Designing a minibinder for a cytidyltransferase-like protein

The target is a cytidyltransferase-like domain-containing protein from a marine sediment metagenome.

Target sequence: MKMVLVSGGFDPLHDGHLDLLEGAAQYGSVIVALTSDAWLVRKKGYAFLPWLVRARILRALEPVHDVINFNDGDNSTCSALLKVLPQIFANGGDRTEADSREHEVCHKFGIKELFDVGGPKKVSSQGLVNDAIFECTGLRP

Starting binder sequence: MKSKRKKLSAKEFIKLVIVAALKSSKKYKKYLKKEYGLSDKDAEKVFFAAFFKGYFPLFKYFKNDDFSDFDQ

Computed backbone of the complex, before any changes:
């Protein structure tokens, strides 16, 4: 049975995330490398839900086998890849294919990288926030 | 049998997310007020609107499935 690693903040969780997780589950047991609250603050300026809550929700989803934390201080998934040594690292459609650090780790340890897992979805956590701002205030961020 | 981990009912999911969102809303409102110049009231409205936009569609994964022996 293959281990499939997926990474991200999942905050807030949305249908695009579920498509990714269900797509990844077609390839094996899905382990979510869930980014820290500090990572979310560095990237978005806020964390919508704390890590423990996000992890509990994700663990309740059928396609998810387990959720782990990892050191994301360098803003990459490399430490999670090294910790798990999965057979597959699955990425959604909005993930850059050019992250050379993650690619180098995957190449060195024989980890297969997949992209566009879950299909071409364009729902994003920032998009949800931007829509709420517009609907409540009329401002377009 | 043993992989039947404790699942969240729709009610437990709602409670978990709402309680956590209320605990985190102070920091998020502060961010929205600084970043977008929003009033306290508008920042609160935006926070909960975004919250519902993200989590409302997920209720389908909790409300019917966890369980029923009979789908009445």
């Amino acid at each position: 049975m293959k281990m499939v690693l997926v990474s991200g903040g999942f905050d807030p969780l949305h249908d695009g995330h579920l498509d990714l997780l269900e797509g990844a589950a077609q390839y094996g047991s899905v382990i979510v490398a869930l980014t820290s609250d500090a990572w979310l603050v560095r990237k978005k300026g806020y964390a919508f839900l704390p890590w423990l809550v996000r992890a509990r929700i994700l663990r309740a989803l059928e396609p998810v086998h387990d959720v782990i934390n990892f050191n994301d201080g360098d803003n990459s998934t490399c430490s999670a890849l090294l910790k798990v040594l999965p057979q597959i690292f699955a990425n959604g459609g909005d993930r850059t294919e050019a992250d050379s650090r993650e690619h180098e780790v995957c190449h060195k340890f024989g980890i297969k990288e997949l992209f566009d897992v879950g299909g071409p979805k364009k729902v994003s956590s920032q998009g949800l926030v931007n829509d709420a701002i517009f609907e409540c205030t009329g401002l377009r961020p | 049998m043993k992989s039947k981990r404790k699942k969240l009912s729709a009610k437990e999911f709602i409670k978990l997310v709402i309680v956590a969102a209320l605990k985190s809303s102070k920091k998020y409102k502060k961010y929205l007020k600084k970043e977008y110049g929003l009033s306290d009231k508008d920042a609160e409205k935006v926070f909960f609107a975004a919250f519902f936009k993200g989590y409302f569609p997920l209720f389908k994964y909790f409300k019917n499935d966890d369980f029923s022996d009979f789908d009445q």

Every structure and change in binding described here is computed rather than measured.

1. The starting design, our first parent, has no reliable placement on the target, so the contacts of its helix 2 residue G54 are unknown. How does G54→A compare in affinity? It is predicted to outperform the start and becomes the parent. A54 rests against target P12. Alanine probably helps by steadying the helix and offering a methyl group to the proline ring.

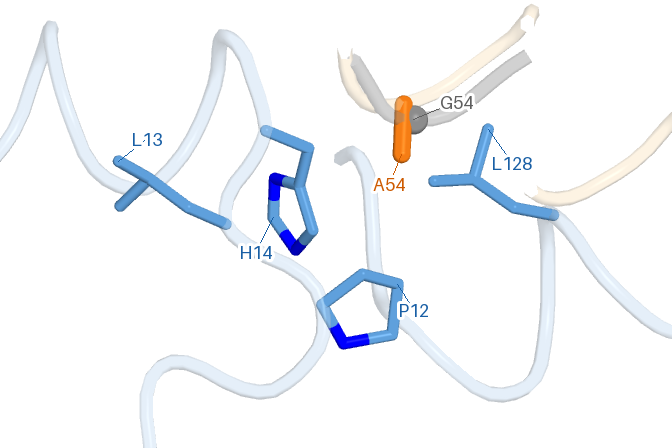
G54→A near target P12, L13, H14 and L128, with the old side chain gray, the new one orange and target residues blue. Here and below, any dashes link polar atoms that lie close in one sampled model; the text follows the consensus of the predictions, so the two can differ.

2. Binder A20 touches target V53, F51 meets target F48, and A54 meets target P12. Binder Y55 lies against target P12, F48 and L49 and hydrogen-bonds to the target's L13 backbone. Do A20→V, F51→Y, A54→M and Y55→F together compromise binding? Yes, predicted binding suffers, and the model cannot place the variant reliably. Losing the Y55 hydroxyl or crowding the interface could be responsible, but no substitution is isolated.

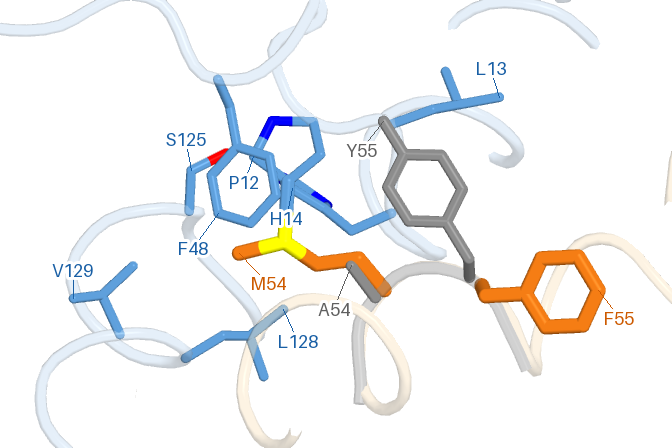
A54→M and Y55→F near target P12, L13, F48 and L128.

3. Binder R5 has no steady partner, A21 grazes target L49, V46 meets target A132, I133 and C136, and A50 sits against target V129. Would R5→F, A21→P, V46→L and A50→E disrupt binding? Yes, modelled binding is disrupted, leaving no dependable pose. A proline within helix 1 and a charge facing a nonpolar surface are both plausible causes.

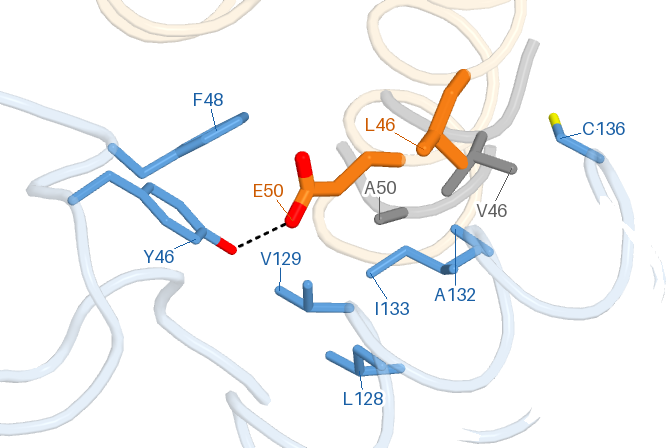
V46→L and A50→E near target V129, A132, I133 and C136.

4. Y28, in binder helix 1, lies against target Y46 and F48. What is the net effect of Y28→E? A predicted loss in binding, with the binder's position now uncertain. This aromatic patch probably needs a broad ring to cover it, which a charged glutamate cannot supply.

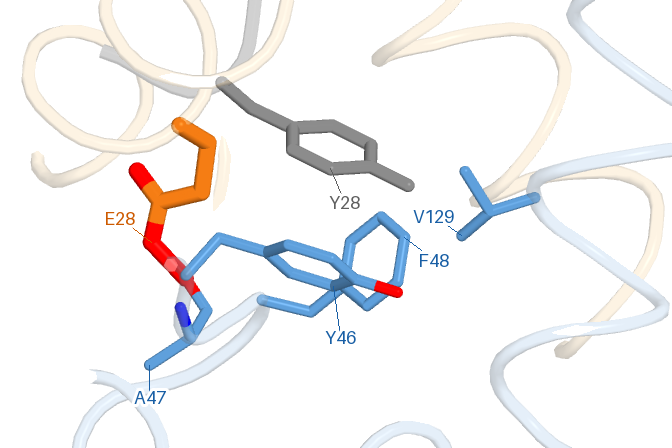
Y28→E near target Y46, A47, F48 and V129.

5. Binder Y28 covers that same patch, while Y36 hydrogen-bonds to target Q126 and touches target I133 and P141. Binder A49 meets target A132, and L58 meets target L13, H14 and L18. Is a variant with Y28→I, Y36→S, A49→F and L58→I stronger or weaker than the parent? Weaker, by prediction, and without a convincing pose. Removing both tyrosine rings may be costly, though the substitutions cannot be judged separately.

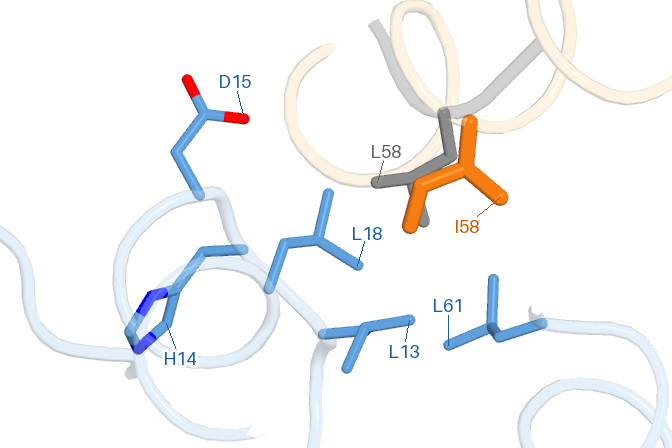
L58→I near target L13, H14, L18 and L61.

6. Binder K6 and K7 brush target A60 and E62, respectively. In helix 1, L16 meets target V53, R56 and I57, while Y31 hydrogen-bonds to the target's K44 backbone and rests on its G45 and Y46. How does a variant with K6→N, K7→F, L16→F and Y31→E compare? Its predicted affinity falls short of the parent's, and its placement is unreliable. The lost ring at 31 or the added bulk at 16 might contribute.

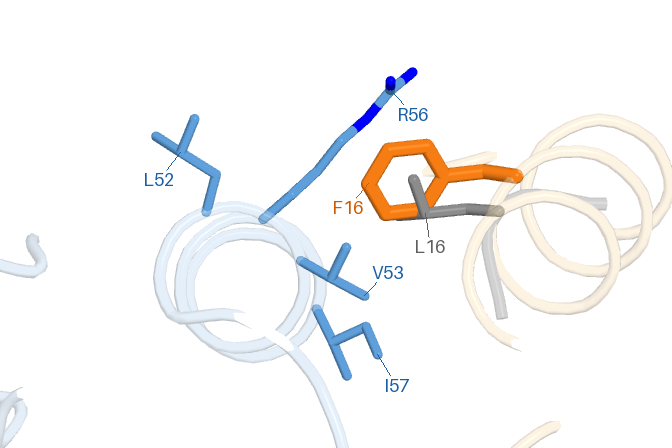
L16→F near target L52, V53, R56 and I57.

7. D65 sits in a binder loop with no lasting target contact. Does D65→Q compromise binding? It doesn't; predicted binding strengthens, and this variant becomes the parent. Q65 lightly touches target A60 and E62. Binder R5 gains packing and a hydrogen bond at target A60, and the binder's K2 backbone bonds to target H65, although binder Y61 leaves target L18. Removing a negative charge near target E62 may ease repulsion.

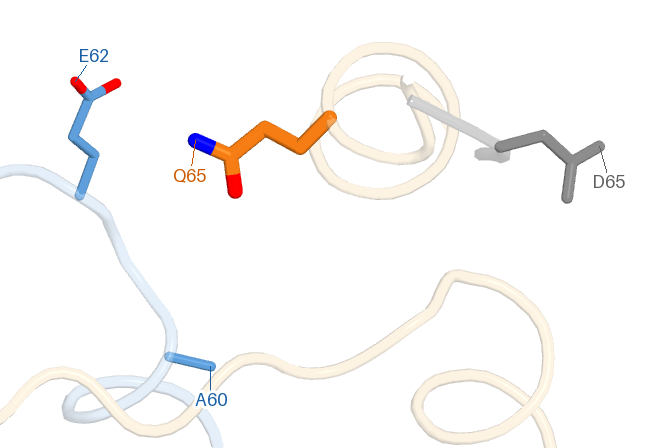
D65→Q near target A60 and E62, with the old binder laid onto the new pose.

8. Binder K4 touches target H65, and R5 bonds to the target's A60 backbone while lying along its A60, L61 and E62. Binder V17 grazes target I57, and Y31 holds the target's K44 to Y46 loop. Would K4→R, R5→F, V17→A and Y31→K disrupt binding? Yes, severely in the model, and no trustworthy pose remains. The loss of the R5 and Y31 side-chain hydrogen bonds is one possible explanation.

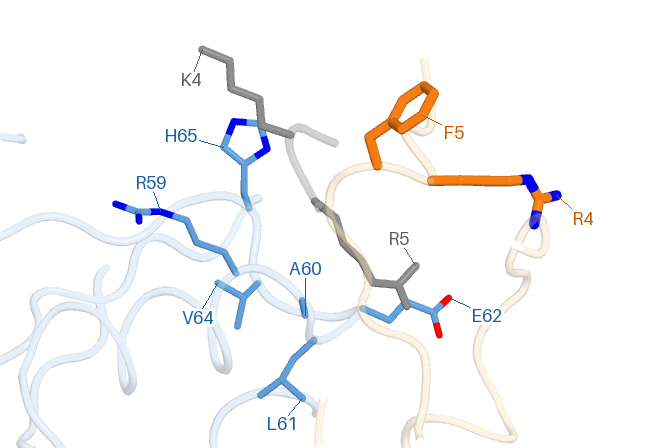
R5→F and K4→R near target A60, L61, E62 and H65, with the variant laid onto the parent's pose.

9. A49, in binder helix 2, only just reaches target A132 and C136. What is the net effect of A49→L? Essentially none on predicted binding, so the parent stays. L49 sits against target A132, E135 and C136, but binder K45 loses target C136 and binder K53 loses target A132. The gains and losses seem to cancel.

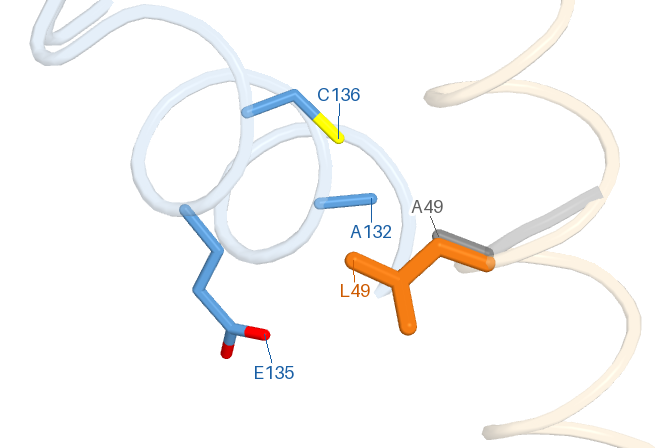
A49→L near target A132, E135 and C136.

10. Binder R5 lies along target A60 to E62, K23 and K33 have no steady partners, and L58 touches target L13 and L18. Is a variant with R5→D, K23→E, K33→M and L58→I stronger or weaker? It is predicted to be stronger, and all four substitutions carry forward. D5 forms a salt bridge and a backbone hydrogen bond with target R56 and touches target R59. Binder K6 trades its bond to target R56 for bonds to the backbone of target R59, L61 and V64. I58 meets target L13, H14 and L18, while E23 and M33 remain unengaged. Pairing an acid with the target's arginines is an appealing explanation, but D5 is not tested alone.

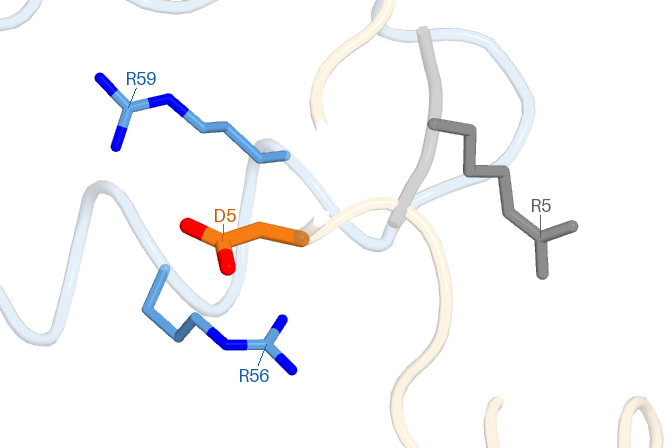
R5→D near target R56 and R59, with the old binder laid onto the new pose.

11. K45, in binder helix 2, leans on target C136. How does K45→R compare in affinity? It is predicted to match the parent closely and is not kept. R45 touches the same cysteine, suggesting that either long, positive side chain can serve.

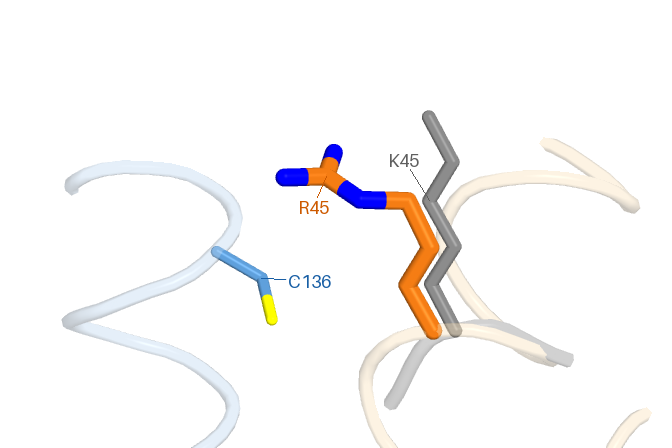
K45→R near target C136.

12. K27, in binder helix 1, makes no consistent target contact. Does K27→R compromise binding? Yes, computed binding weakens. R27 also finds no partner. Binder V17 gains target I57, while binder D5 and F51 lose target R59 and L49, respectively. These indirect changes do not clearly explain the result.

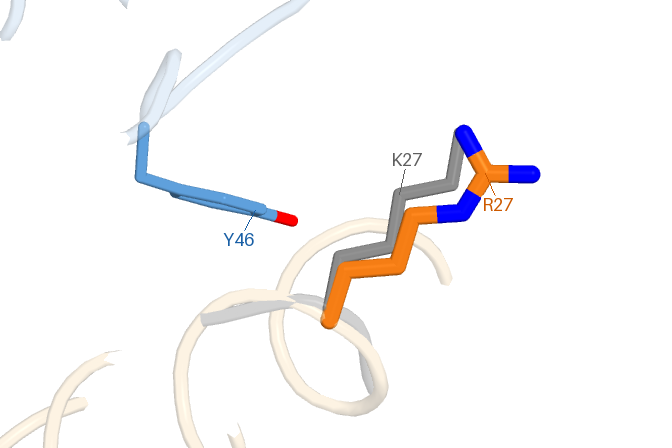
K27→R near target Y46.

13. L8, in the binder's opening loop, rests against target R56 and A60. Would L8→P disrupt binding? Yes, predicted binding drops sharply. P8 makes no steady contact, binder D5 loses its backbone bond to target R56, and both D5 and K6 lose contacts with target R59. Proline probably removes useful packing while bending the loop unfavorably.

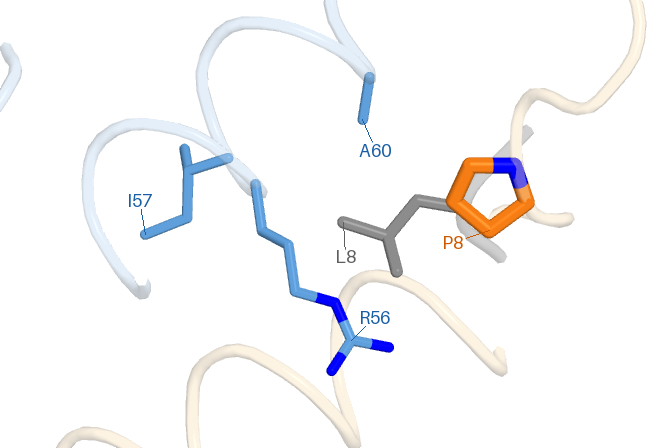
L8→P near target R56, I57 and A60.

14. L16, in binder helix 1, contacts target V53 and R56. What is the net effect of L16→P? A large predicted gain, making this variant the parent. P16 only skims target R56, but binder F13 now settles against target R56 and A60 and forms a backbone hydrogen bond with that arginine. Proline usually disturbs helices, and here it may reshape this one enough to bring F13 in. The same D5 and K6 contacts disappear as with L8→P, so losing them need not be harmful.

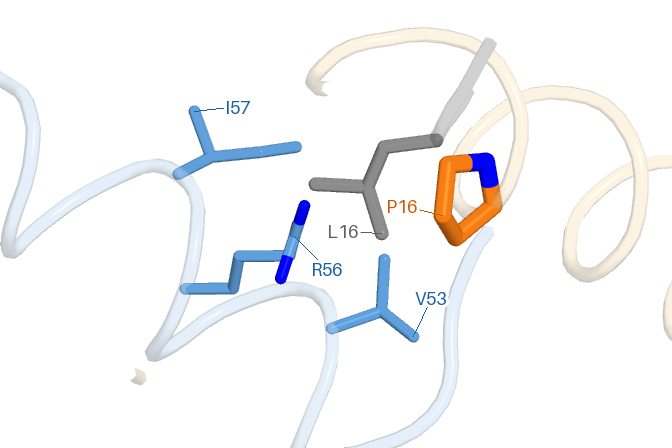
L16→P near target V53, R56 and I57.

15. K53, in binder helix 2, lies against target L128 and forms a salt bridge with target E135. Is the K53→L variant stronger or weaker? Far weaker, the model predicts. L53 touches target A132 instead, and binder L38 loses target I133. Lysine likely suits this spot because it offers both a nonpolar stem and a charged tip.

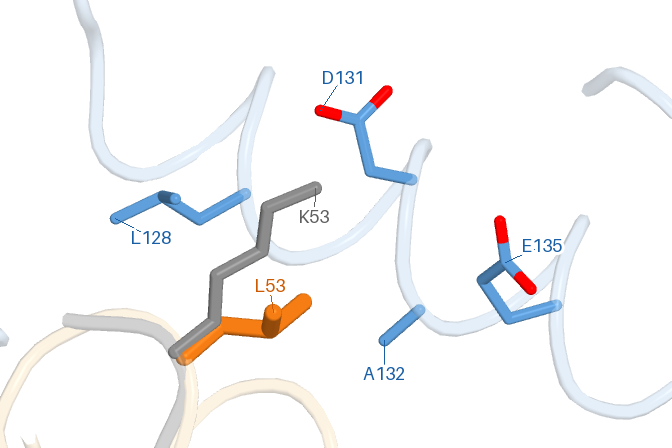
K53→L near target L128, D131, A132 and E135.

16. Binder Y31 still hydrogen-bonds to the target's K44 backbone and covers its G45 and Y46. How does Y31→H compare in affinity? The prediction is about level with the parent, which keeps its tyrosine. H31 reproduces those contacts, suggesting that a ring able to donate a hydrogen bond is enough.

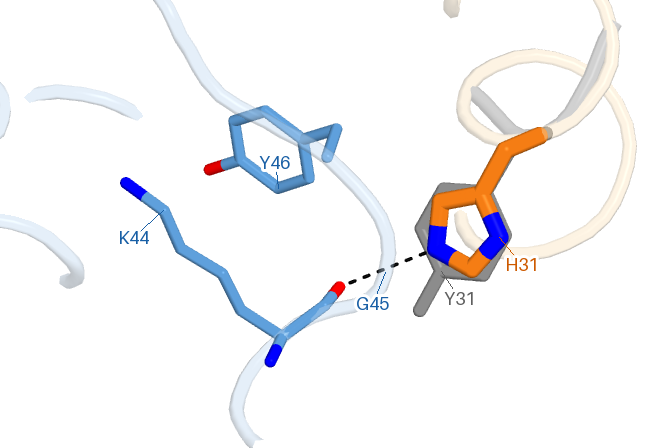
Y31→H near target K44, G45 and Y46.

17. Binder A49 remains in light contact with target A132 and C136. Does A49→L compromise binding in the current parent? Yes, this time predicted binding weakens. L49 meets target A132 and E135, while binder K53 loses target L128. Leucine disturbs K53 in both parents, and the cost may depend on how that lysine is seated.

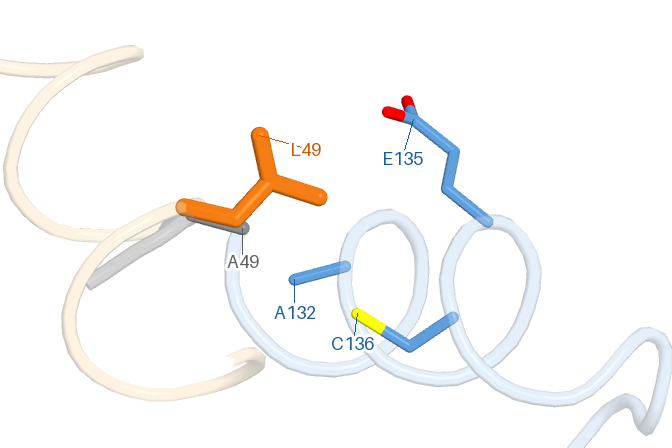
A49→L near target A132, E135 and C136.

18. F13, in binder helix 1, rests on target R56 and A60, with a backbone hydrogen bond to the arginine. Would F13→E disrupt binding? Yes, the predicted loss is large. E13 finds no steady partner and the binder shifts, making some new contacts but pulling V17 off target L49 and V53, and A20 off target P50. Although glutamate could pair with arginine, the ring's packing appears to matter more.

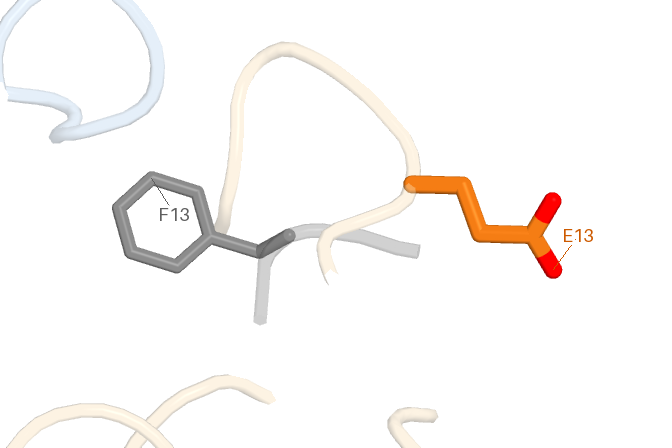
F13→E with the old binder laid onto the new pose and no target residue close enough to draw.

The best design is variant 14, which carries R5→D, L16→P, K23→E, K33→M, G54→A, L58→I and D65→Q. It is predicted to bind far better than the start, with a confidently modelled interface.

Final binder sequence: MKSKDKKLSAKEFIKPVIVAALESSKKYKKYLMKEYGLSDKDAEKVFFAAFFKAYFPIFKYFKNQDFSDFDQ

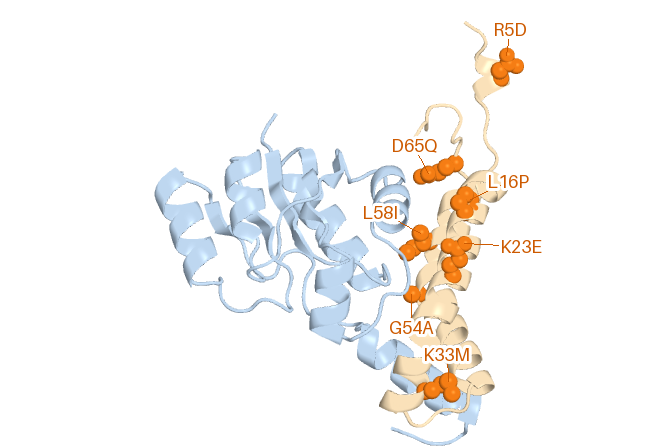
The final complex, with the target pale blue, the binder pale orange and side chains that differ from the start as orange spheres.

The predictions favor a largely nonpolar interface carried by two helices. In helix 1, they favor phenylalanine at 13 against target R56 and A60, tyrosine at 28 against target Y46, and a hydrogen-bonding ring, tyrosine or histidine, at 31. Binder V17 and A20 cover the surface around target V53, while S24 and Y36 hydrogen-bond to the target's F48 backbone and Q126, respectively.

In helix 2, the model prefers alanine to glycine at 54 beside target P12, a small residue at 49, and lysine at 53 to reach target E135. Either lysine or arginine serves at 45. Binder V46, F47, A50, F51, Y55, I58, Y61 and F62 supply further packing, and Y55 also bonds to the target's L13 backbone, though none of these is tested alone. In the binder's loops, the predictions favor glutamine over aspartate at 65, near target E62, and possibly an acid at 5.

The changes to avoid are acids in place of the rings at 13 and 28, leucine at 53, proline at 8 and, for unclear reasons, arginine at 27. Proline has to be judged by position, since at 16 it brings a large predicted gain.